# Binding a VapC Toxin with a Helical Minibinder

The starting design is a 71-residue minibinder that lays its third helix across a largely helical face of its target, a bacterial VapC family toxin from a type II toxin-antitoxin system.

Target: MSSYLLDSDVIISFLRGEDKTINLLEDLEKIAGVPATSPICIAEVQAGVKPGEEERTNNFLDSLKIYVLDRKIANKAGEYIREYKRKGVTLLLPDALIAATCTINNIPLATYNTKHYPMPEIKFVQSFLK

Starting binder: SEDLSDEEWDELQALLDRIETKPDFAIFAKIKKLTAKLDPEVQLAILFKAFLLGRIGEQQRRRAEERERRQ

Here is the predicted structure of the unmutated complex.
């Protein structure tokens, strides 16, 4: 099955019960492959968990495929940071790692924050755009 | 990995219907246990669907309550 990677903003929006994200993920579930995420996104979600929300958050994260960070992804993230620094663009390490995960595994990214990913090879899940 | 029997598929569907009506971690745990023998990616897809159904059910109930207040 093909996969798509949920950025942390999408996961947070879903856990908050936001209608737009619920409807978009319902549409994706009917026609797309396996929803996935990165340990980077998991860390960002966990950092925002409030008391009493832990079980719901952990059970949802347990339903996602996880693309682990390996040496190849780490190297690619560093190359992105170096390349874009030369272009006058500062990429944050979390964003570079998420982008590298998508590039190395050839999977689209579901995010509301496309401006964080200026790389032309990053493919976005279209329904999340605008 | 294994497939579910016809009876197990019926049980899964009943659990999914229940979680849409009222999300409950006990129901989610039953779904997780029932599907544990499946291919791991198939199990993940079912668990994701279960969470999604719970959120859709909450959304539907909220919208129904809003319509009643406006009438």
């Amino acid at each position: 099955m093909s996969s798509y990677l949920l950025d942390s903003d999408v996961i947070i929006s879903f856990l908050r019960g936001e209608d737009k994200t619920i409807n978009l993920l319902e549409d994706l579930e009917k026609i797309a492959g396996v929803p996935a995420t990165s340990p980077i996104c998991i860390a960002e979600v966990q950092a925002g968990v409030k008391p009493g929300e832990e079980e719901r958050t952990n059970n949802f994260l347990d339903s996602l495929k996880i693309y682990v960070l390996d040496r190849k992804i780490a190297n690619k993230a560093g190359e992105y940071i170096r390349e874009y620094k030369r272009k006058g663009v500062t990429l944050l390490l979390p964003d570079a790692l998420i982008a590298a995960t998508c590039t190395i595994n050839n999977i689209p990214l579901a995010t509301y924050n496309t401006k964080h990913y200026p790389m032309p090879e990053i493919k976005f899940v279209q329904s999340f755009l605008k | 990995s294994e497939d579910l029997s016809d009876e197990e598929w019926d049980e899964l569907q009943a659990l999914l219907d229940r979680i849409e009506t009222k999300p409950d971690f006990a129901i989610f745990a039953k779904i997780k246990k029932l599907t544990a023998k499946l291919d791991p990616e198939v199990q993940l897809a079912i668990l994701f669907k279960a969470f999604l159904l719970g959120r859709i059910g909450e959304q539907q109930r909220r919208r129904a309550e809003e319509r009643e207040r406006r009438q």

On binder helix 3, Leu44, Phe48, Phe51 and Leu52 cover a patch that includes target Phe14, Leu25, Phe60 and Leu64, while Arg62 and Arg63 pair with target Asp19. Helix 2 meets target Glu55, Arg56, Asn59 and Asp62.

All structures and binding effects here are a model's plausible estimates, and none has been measured. Each mutant changes the best binder so far, called the template.

## Mutant 1

Q: Phe48 rests against target Leu25, Glu29, Pro35, Phe60 and Leu64, and Leu52 against target Phe14, Leu25, Glu26 and Glu29. How does Phe48His + Leu52Tyr compare with the template in affinity?

A: It is predicted to fall far short. No reliable binding pose emerges. Polar groups may suit this greasy patch poorly, though either change could be responsible.

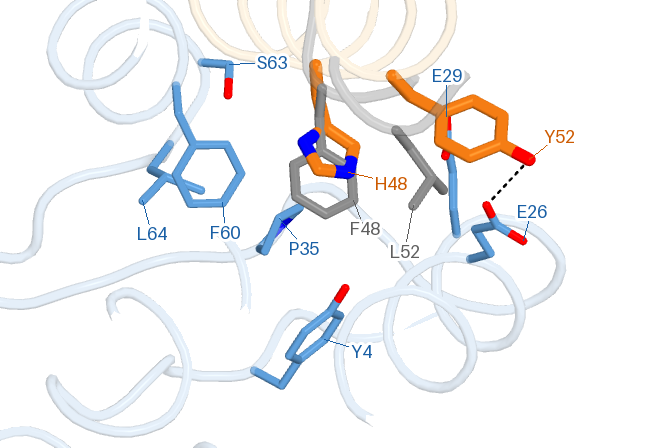
Phe48His + Leu52Tyr, old side chains gray and new ones orange, with target Glu26, Glu29, Phe60 and Leu64 in blue. The close-ups each come from a single predicted structure, whose polar contacts are dashed; the text follows the consensus of the predictions, so the two can differ.

## Mutant 2

Q: Phe25 touches target Glu55 and Arg56, and Leu52 lies on the central patch. True or false: Phe25Ile + Leu52Met would favor binding.

A: False; predicted binding is about the same. Ile25 keeps only target Glu55, and Met52 keeps target Phe14, Leu25 and Glu26. Flexible, nonpolar methionine seems a fair substitute for leucine. The template stays.

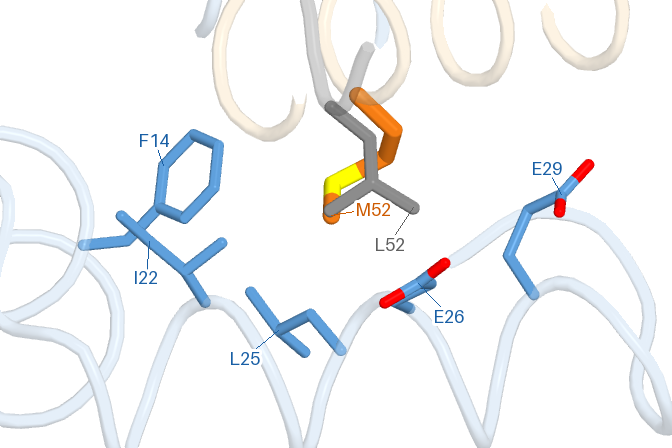
Leu52Met beside target Phe14, Leu25 and Glu26.

## Mutant 3

Q: Phe48 sits against target Phe60 and Leu64, while Lys49 grazes target Glu29. What does Phe48Tyr + Lys49Leu do to affinity?

A: It sharply lowers predicted affinity, and the binder cannot be placed with confidence. Burying a hydroxyl may be costly, as may losing a positive charge near target Glu29.

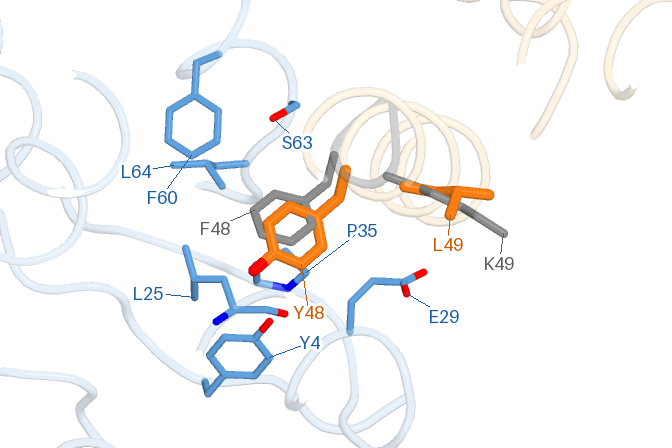
Phe48Tyr + Lys49Leu, overlaid on the template's pose, near target Glu29, Pro35 and Phe60.

## Mutant 4

Q: Statement: Phe48Asp + Lys49Tyr, replacing the same ring and lysine beside target Glu29, would impair recognition. True?

A: True, modelled recognition is severely impaired, with no dependable pose. Aspartate would put a negative charge among nonpolar side chains and near target Glu29, probably a poor match for both.

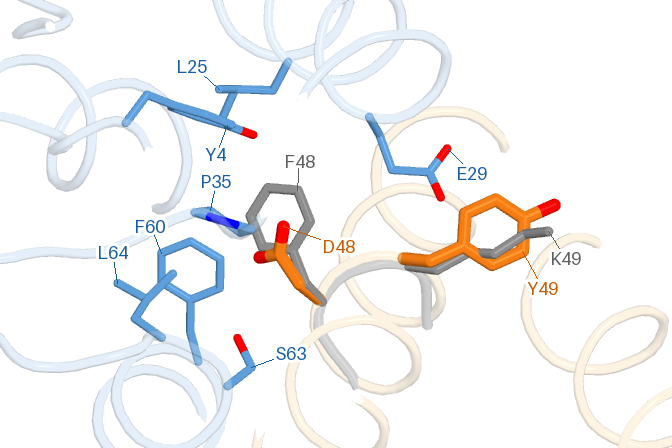
Phe48Asp + Lys49Tyr, overlaid on the template's pose, near target Leu25, Glu29 and Leu64.

## Mutant 5

Q: Phe25 touches target Glu55 and Arg56, and Ile56 target Glu26. Gln59 hydrogen-bonds to target Asp19 and Asn23, and Arg63 pairs with that aspartate. Is Phe25Gln + Ile56Gln + Gln59His + Arg63Asn a stronger or weaker candidate?

A: Neither; it is predicted to be equivalent. Gln25, Gln56 and His59 hydrogen-bond to target Asn59, Glu26 and Asp19, respectively, while Asn63 has no lasting partner. New hydrogen bonds may offset the lost salt bridge. The template stays.

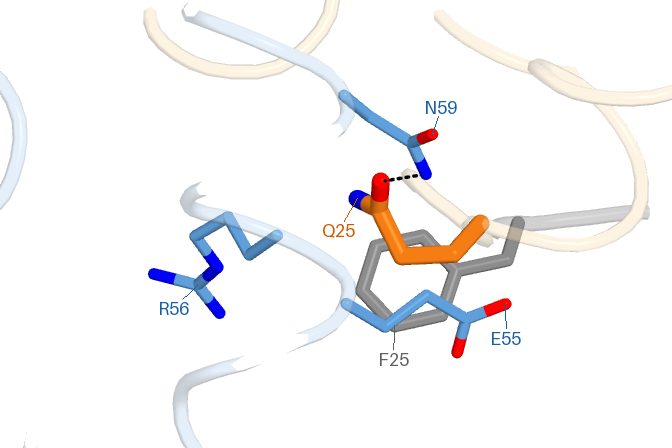
Phe25Gln beside target Glu55, Arg56 and Asn59.

## Mutant 6

Q: Phe25 meets target Glu55, Leu47 target Ser63, Phe48 the central patch and Arg62 target Asp19. True or false: Phe25Gln + Leu47Ile + Phe48Ile + Arg62Leu would favor binding.

A: False; it is expected to disfavor binding strongly. Without a trustworthy pose the cause is uncertain, but isoleucine may fail to fill the space Phe48 leaves.

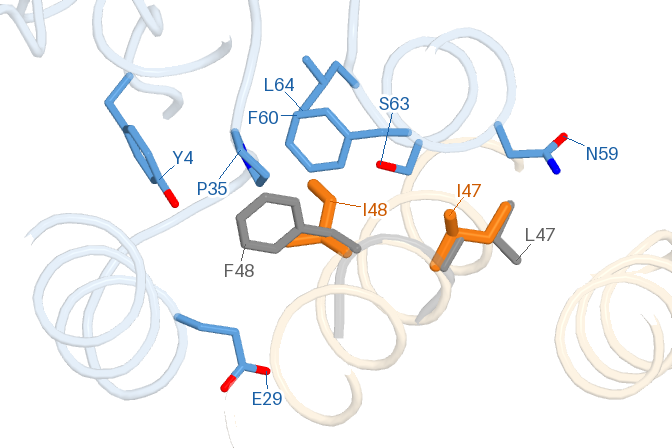
Leu47Ile + Phe48Ile, overlaid on the template's pose, near target Phe60, Ser63 and Leu64.

## Mutant 7

Q: Lys32 pairs with target Asp62, Leu44 lies along target Ser63 to Lys65, and Phe48 and Phe51 share target Phe60. What does Lys32His + Leu44Ser + Phe48Met + Phe51Tyr do to affinity?

A: It greatly lowers computed affinity. The model finds no convincing placement, perhaps because neighboring positions 44 and 48 lose nonpolar bulk together.

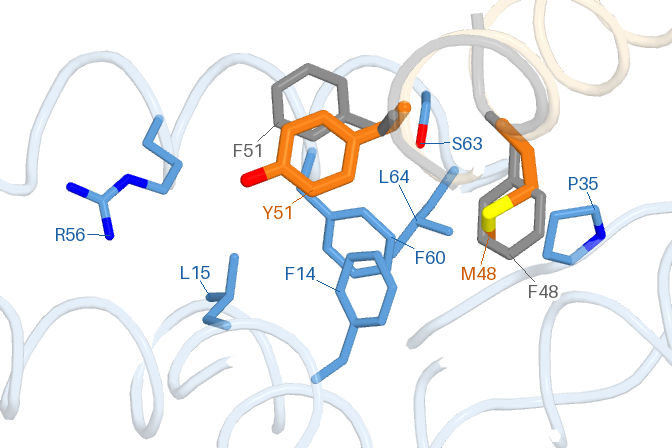
Phe48Met + Phe51Tyr near target Phe14, Phe60 and Leu64.

## Mutant 8

Q: Lys22, in a binder loop, has no regular target contact, while Phe51 touches target Phe14, Asn59 and Phe60. Statement: Lys22Pro + Phe51Gln would impair recognition. True?

A: Not true; predicted recognition improves greatly, and this becomes the template. Gln51 keeps target Asn59 and Phe60, Pro22 stays unengaged, and Leu44 gains target Val34. Slimmer, polar glutamine may suit the patch's border, or proline may steady the loop; the contacts do not settle which.

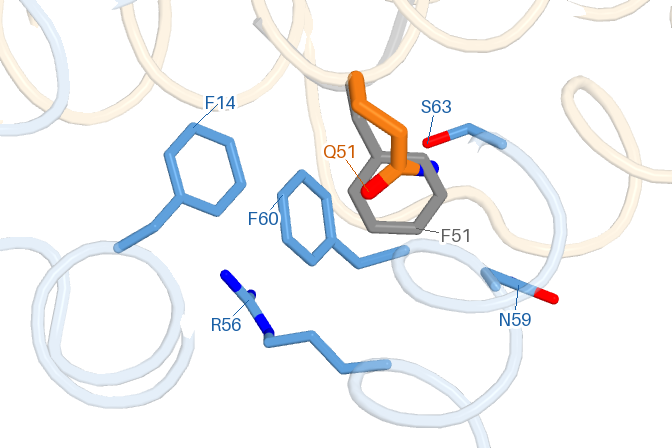
Phe51Gln beside target Phe14, Asn59 and Phe60.

## Mutant 9

Q: Phe28 touches target Asn59, and Leu44 target Val34 and Ser63 to Lys65. Glu58 and Arg62 form salt bridges with target Arg56 and Asp19. Is Phe28Gln + Leu44Ala + Glu58His + Arg62Pro a stronger or weaker candidate?

A: Much weaker, the prediction suggests. Gln28 hydrogen-bonds to target Asn59, but Ala44 scarcely reaches the target and both salt bridges vanish. These losses may add up, and proline may also distort helix 3.

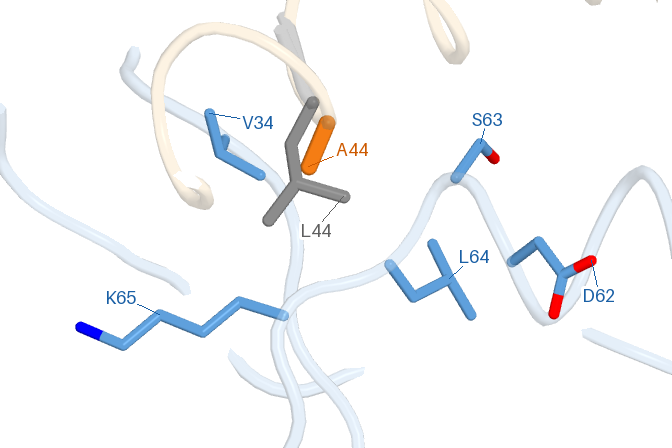
Leu44Ala beside target Val34, Ser63, Leu64 and Lys65.

## Mutant 10

Q: Leu52 contacts target Leu25, Glu26 and Glu29, and Glu58 pairs with target Arg56. How does Leu52Phe + Glu58Tyr compare with the template?

A: It falls short in predicted affinity. Phe52 adds target Phe14 and Ile22, but binder Arg55 loses its hold on that phenylalanine, and Tyr58 finds no partner. The larger ring may crowd Arg55, and the missing salt bridge may also cost.

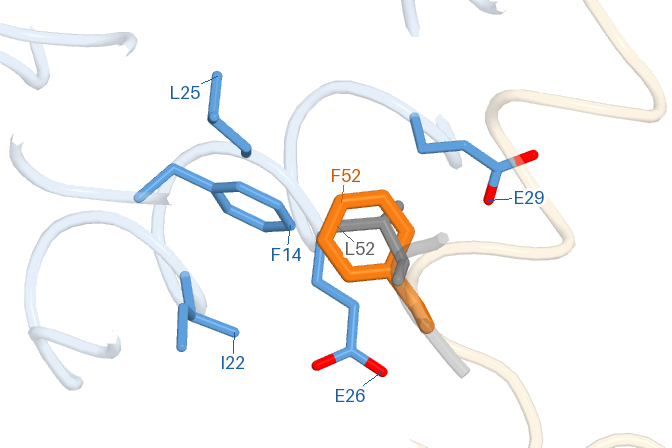
Leu52Phe among target Phe14, Ile22, Leu25 and Glu26.

## Mutant 11

Q: Phe28 touches target Asn59, while Leu44, Phe48 and Leu52 span the patch from target Leu64 to Leu25. True or false: Phe28Met + Leu44Asp + Phe48Val + Leu52Tyr would favor binding.

A: False; computed binding is far poorer, and no credible pose remains. Adding a charge and shrinking the central side chain probably disrupt helix 3's nonpolar face.

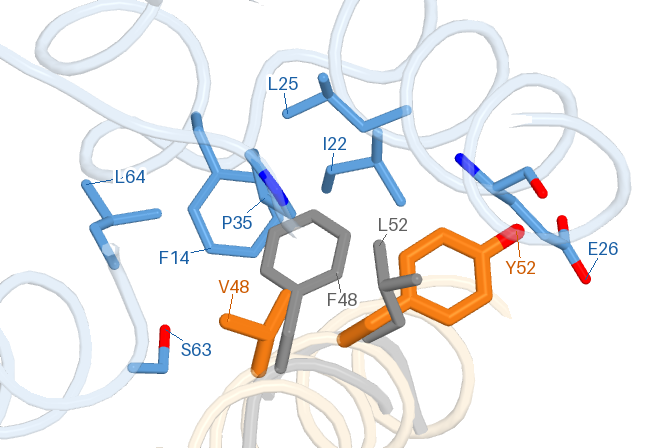
Phe48Val + Leu52Tyr, overlaid on the template's pose, near target Phe14, Leu25 and Leu64.

## Mutant 12

Q: On helix 2, Phe25 leans on target Glu55 and Arg56, and Phe28 on target Asn59. What does Phe25Asn + Phe28Gly do to affinity?

A: It raises predicted affinity, giving a new template. Gly28 loses contact, but Asn25 hydrogen-bonds to target Asn59 and, through its own backbone, to target Glu55. Pro22 now touches target Arg56, and Pro23's backbone bonds to target Asn59. Smaller residues may let this loop approach.

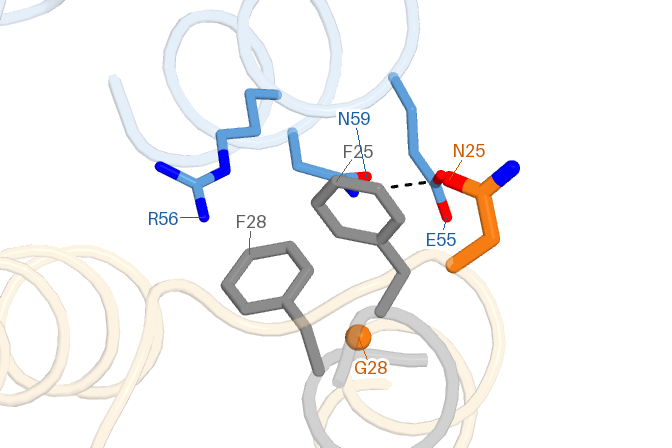
Phe25Asn + Phe28Gly beside target Glu55, Arg56 and Asn59.

## Mutant 13

Q: Binder loop residue Asp24 lies near the like-charged target Glu55, and Leu52 sits against target Phe14 and Leu25. Statement: Asp24Tyr + Leu52Phe would impair recognition. True?

A: True, and the predicted loss is large. Phe52 adds target Ile22, but Tyr24 is unengaged, and the backbone hydrogen bonds from Pro23 to target Asn59 and Asn25 to target Glu55 disappear. A shifted loop, excess bulk at 52, or both may be responsible.

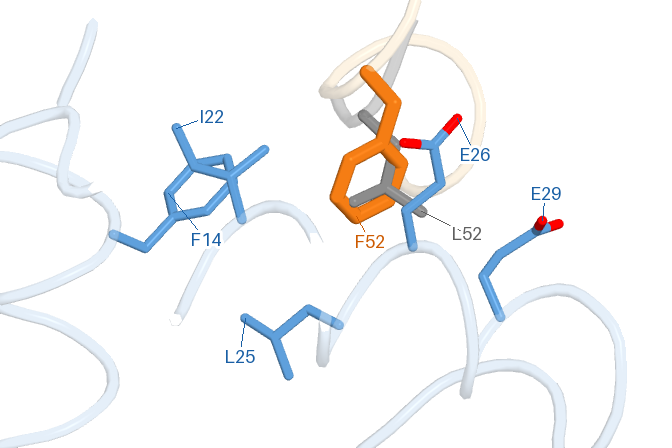
Leu52Phe beside target Phe14, Ile22 and Glu29.

## Mutant 14

Q: Thr21 brushes target Arg56, Pro23 and Asn25 hydrogen-bond to target Asn59, and Gly28 has no partner. Is Thr21Ser + Pro23Asn + Asn25Phe + Gly28Phe a stronger or weaker candidate?

A: Stronger, by prediction, and it becomes the template. Binder Asn23 hydrogen-bonds to target Arg56, which loses its salt bridge with binder Glu58. Phe25 again covers target Glu55 and Arg56, Phe28 grazes target Asn59, and Ser21 is free. Since removing and restoring the rings both accompany gains, their value probably depends on the adjoining loop.

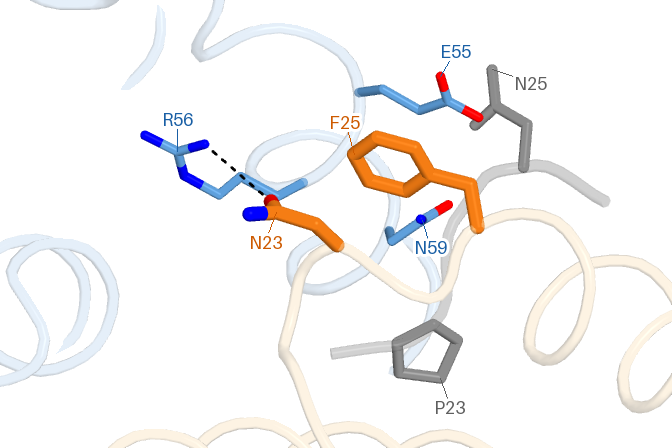
Pro23Asn + Asn25Phe beside target Glu55, Arg56 and Asn59.

## Mutant 15

Q: Arg55 lies on target Phe14, Leu15, Gly17 and Ile22, bonding to the leucine's backbone, close to the like-charged target Arg56. Phe25 touches target Glu55 and Arg56; Ile27 and Glu65 lack partners. How does Phe25Asn + Ile27Ala + Arg55Asp + Glu65Arg compare with the template?

A: Its modelled affinity falls short. Asp55 pairs with target Arg56 but no longer reaches target Leu15 or Gly17. Asn25 bonds to target Glu55 and Asn59, binder Asn23 loses its hydrogen bond, and Ala27 and Arg65 remain free. Arginine's reach may matter more than charge matching.

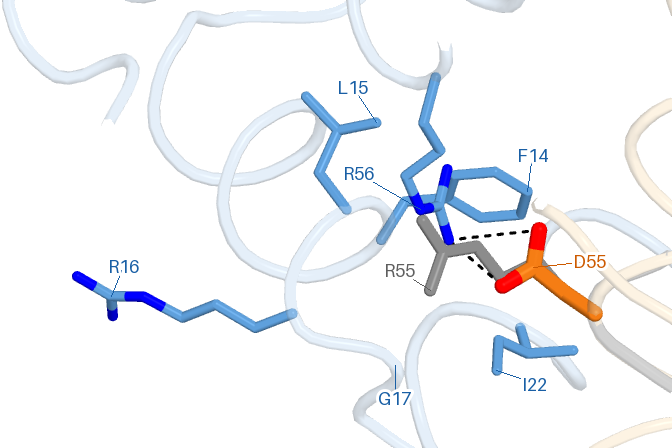
Arg55Asp among target Phe14, Leu15, Ile22 and Arg56.

## Mutant 16

Q: Binder Asn23 and Phe25 engage target Arg56, while Leu44 and Phe48 share target Leu64. True or false: Asn23Ala + Phe25Asn + Leu44Ala + Phe48Tyr would favor binding.

A: False; expected binding drops steeply. Both alanines only skim the target, although Asn25 bonds to target Glu55 and Asn59. Tyr48 trades target Leu25 for Ser63. Thinner nonpolar packing is a likely cause.

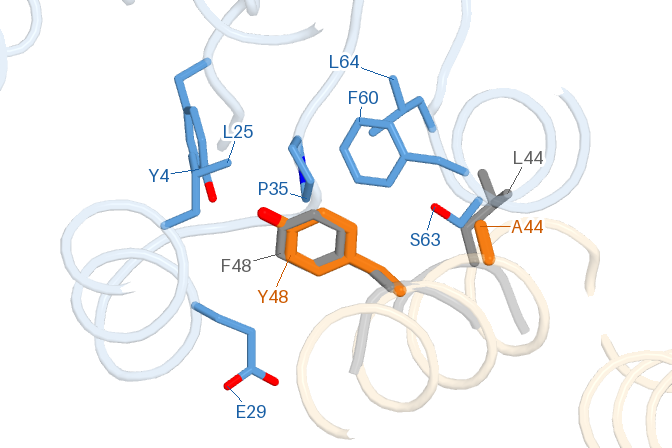
Leu44Ala + Phe48Tyr near target Leu25, Phe60, Ser63 and Leu64.

## Mutant 17

Q: Early in helix 3, Glu41 pairs with target Lys65 and Leu47 touches target Ser63. What does Glu41Asp + Leu47Phe do to affinity?

A: Nothing meaningful; predicted affinity holds steady. Asp41 keeps the salt bridge and Phe47 adds target Asn59 and Asp62, while binder Asn23 loses its hydrogen bond. Covering polar surface with a ring may earn little. The template stays.

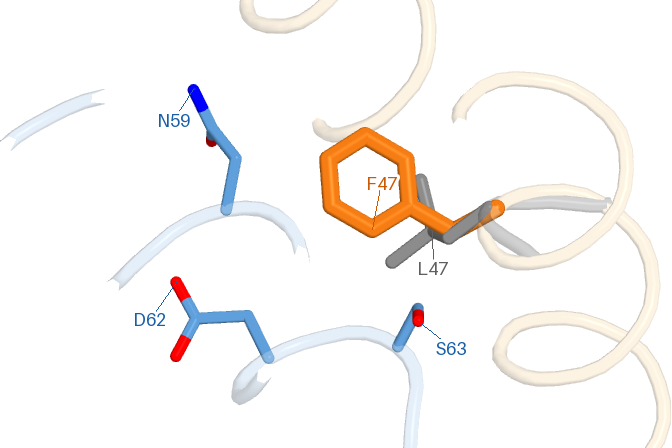
Leu47Phe beside target Asn59, Asp62 and Ser63.

## Mutant 18

Q: Ala45 just reaches target Val34, and Arg63 pairs with target Asp19. Statement: Ala45Gly + Arg63Asn would impair recognition. True?

A: Not true; modelled recognition stays about level. Gly45 still grazes target Val34, and Asn63 loses the salt bridge, perhaps cheaply because Gln59 and Arg62 also engage target Asp19. The template stays.

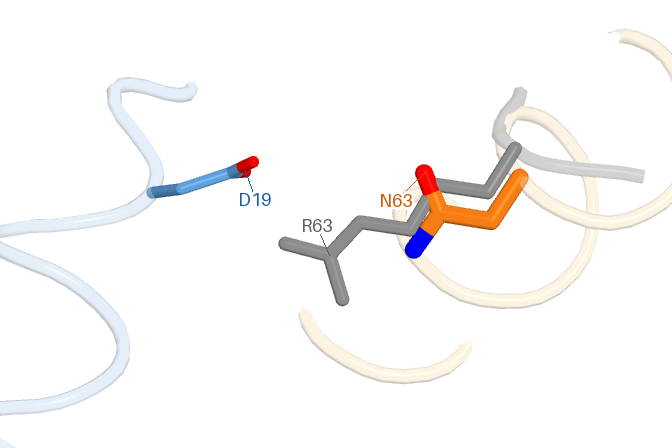
Arg63Asn near target Asp19.

## What the target wants

The best design is mutant 14: SEDLSDEEWDELQALLDRIESPNDFAIFAKIKKLTAKLDPEVQLAILFKAQLLGRIGEQQRRRAEERERRQ

It carries Thr21Ser + Lys22Pro + Pro23Asn + Phe51Gln and is predicted to bind far better than the start, with a confidently modelled interface.

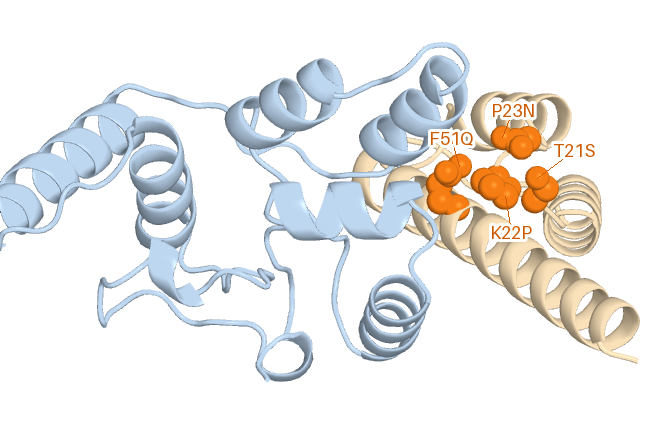
The final complex, with the target pale blue, the binder pale orange and side chains that differ from the start as orange spheres.

The predictions favor a nonpolar ridge of Leu44, Phe48 and Leu52 over target Leu25, Val34, Pro35, Phe60 and Leu64, with methionine apparently tolerated at 52. Beside it, they favor glutamine at 51, tested only together with proline at 22, and a long arginine at 55 reaching the backbone of target Leu15.

Around the rim, the favored design pairs Lys32, Glu41, Lys49 and Arg62 with target Asp62, Lys65, Glu29 and Asp19, respectively. Its loop and helix 2 engage target Glu55 and Arg56, with either an aromatic or a polar residue workable at 25, depending on its neighbors. Binder positions 41, 47 and 63 allow some variation.

The predictions argue against replacing Phe48, making position 44 small or polar, placing a ring at 52, or putting aspartate at 55. Each was tried only alongside other changes, but every mutant carrying one is predicted to bind worse than its template.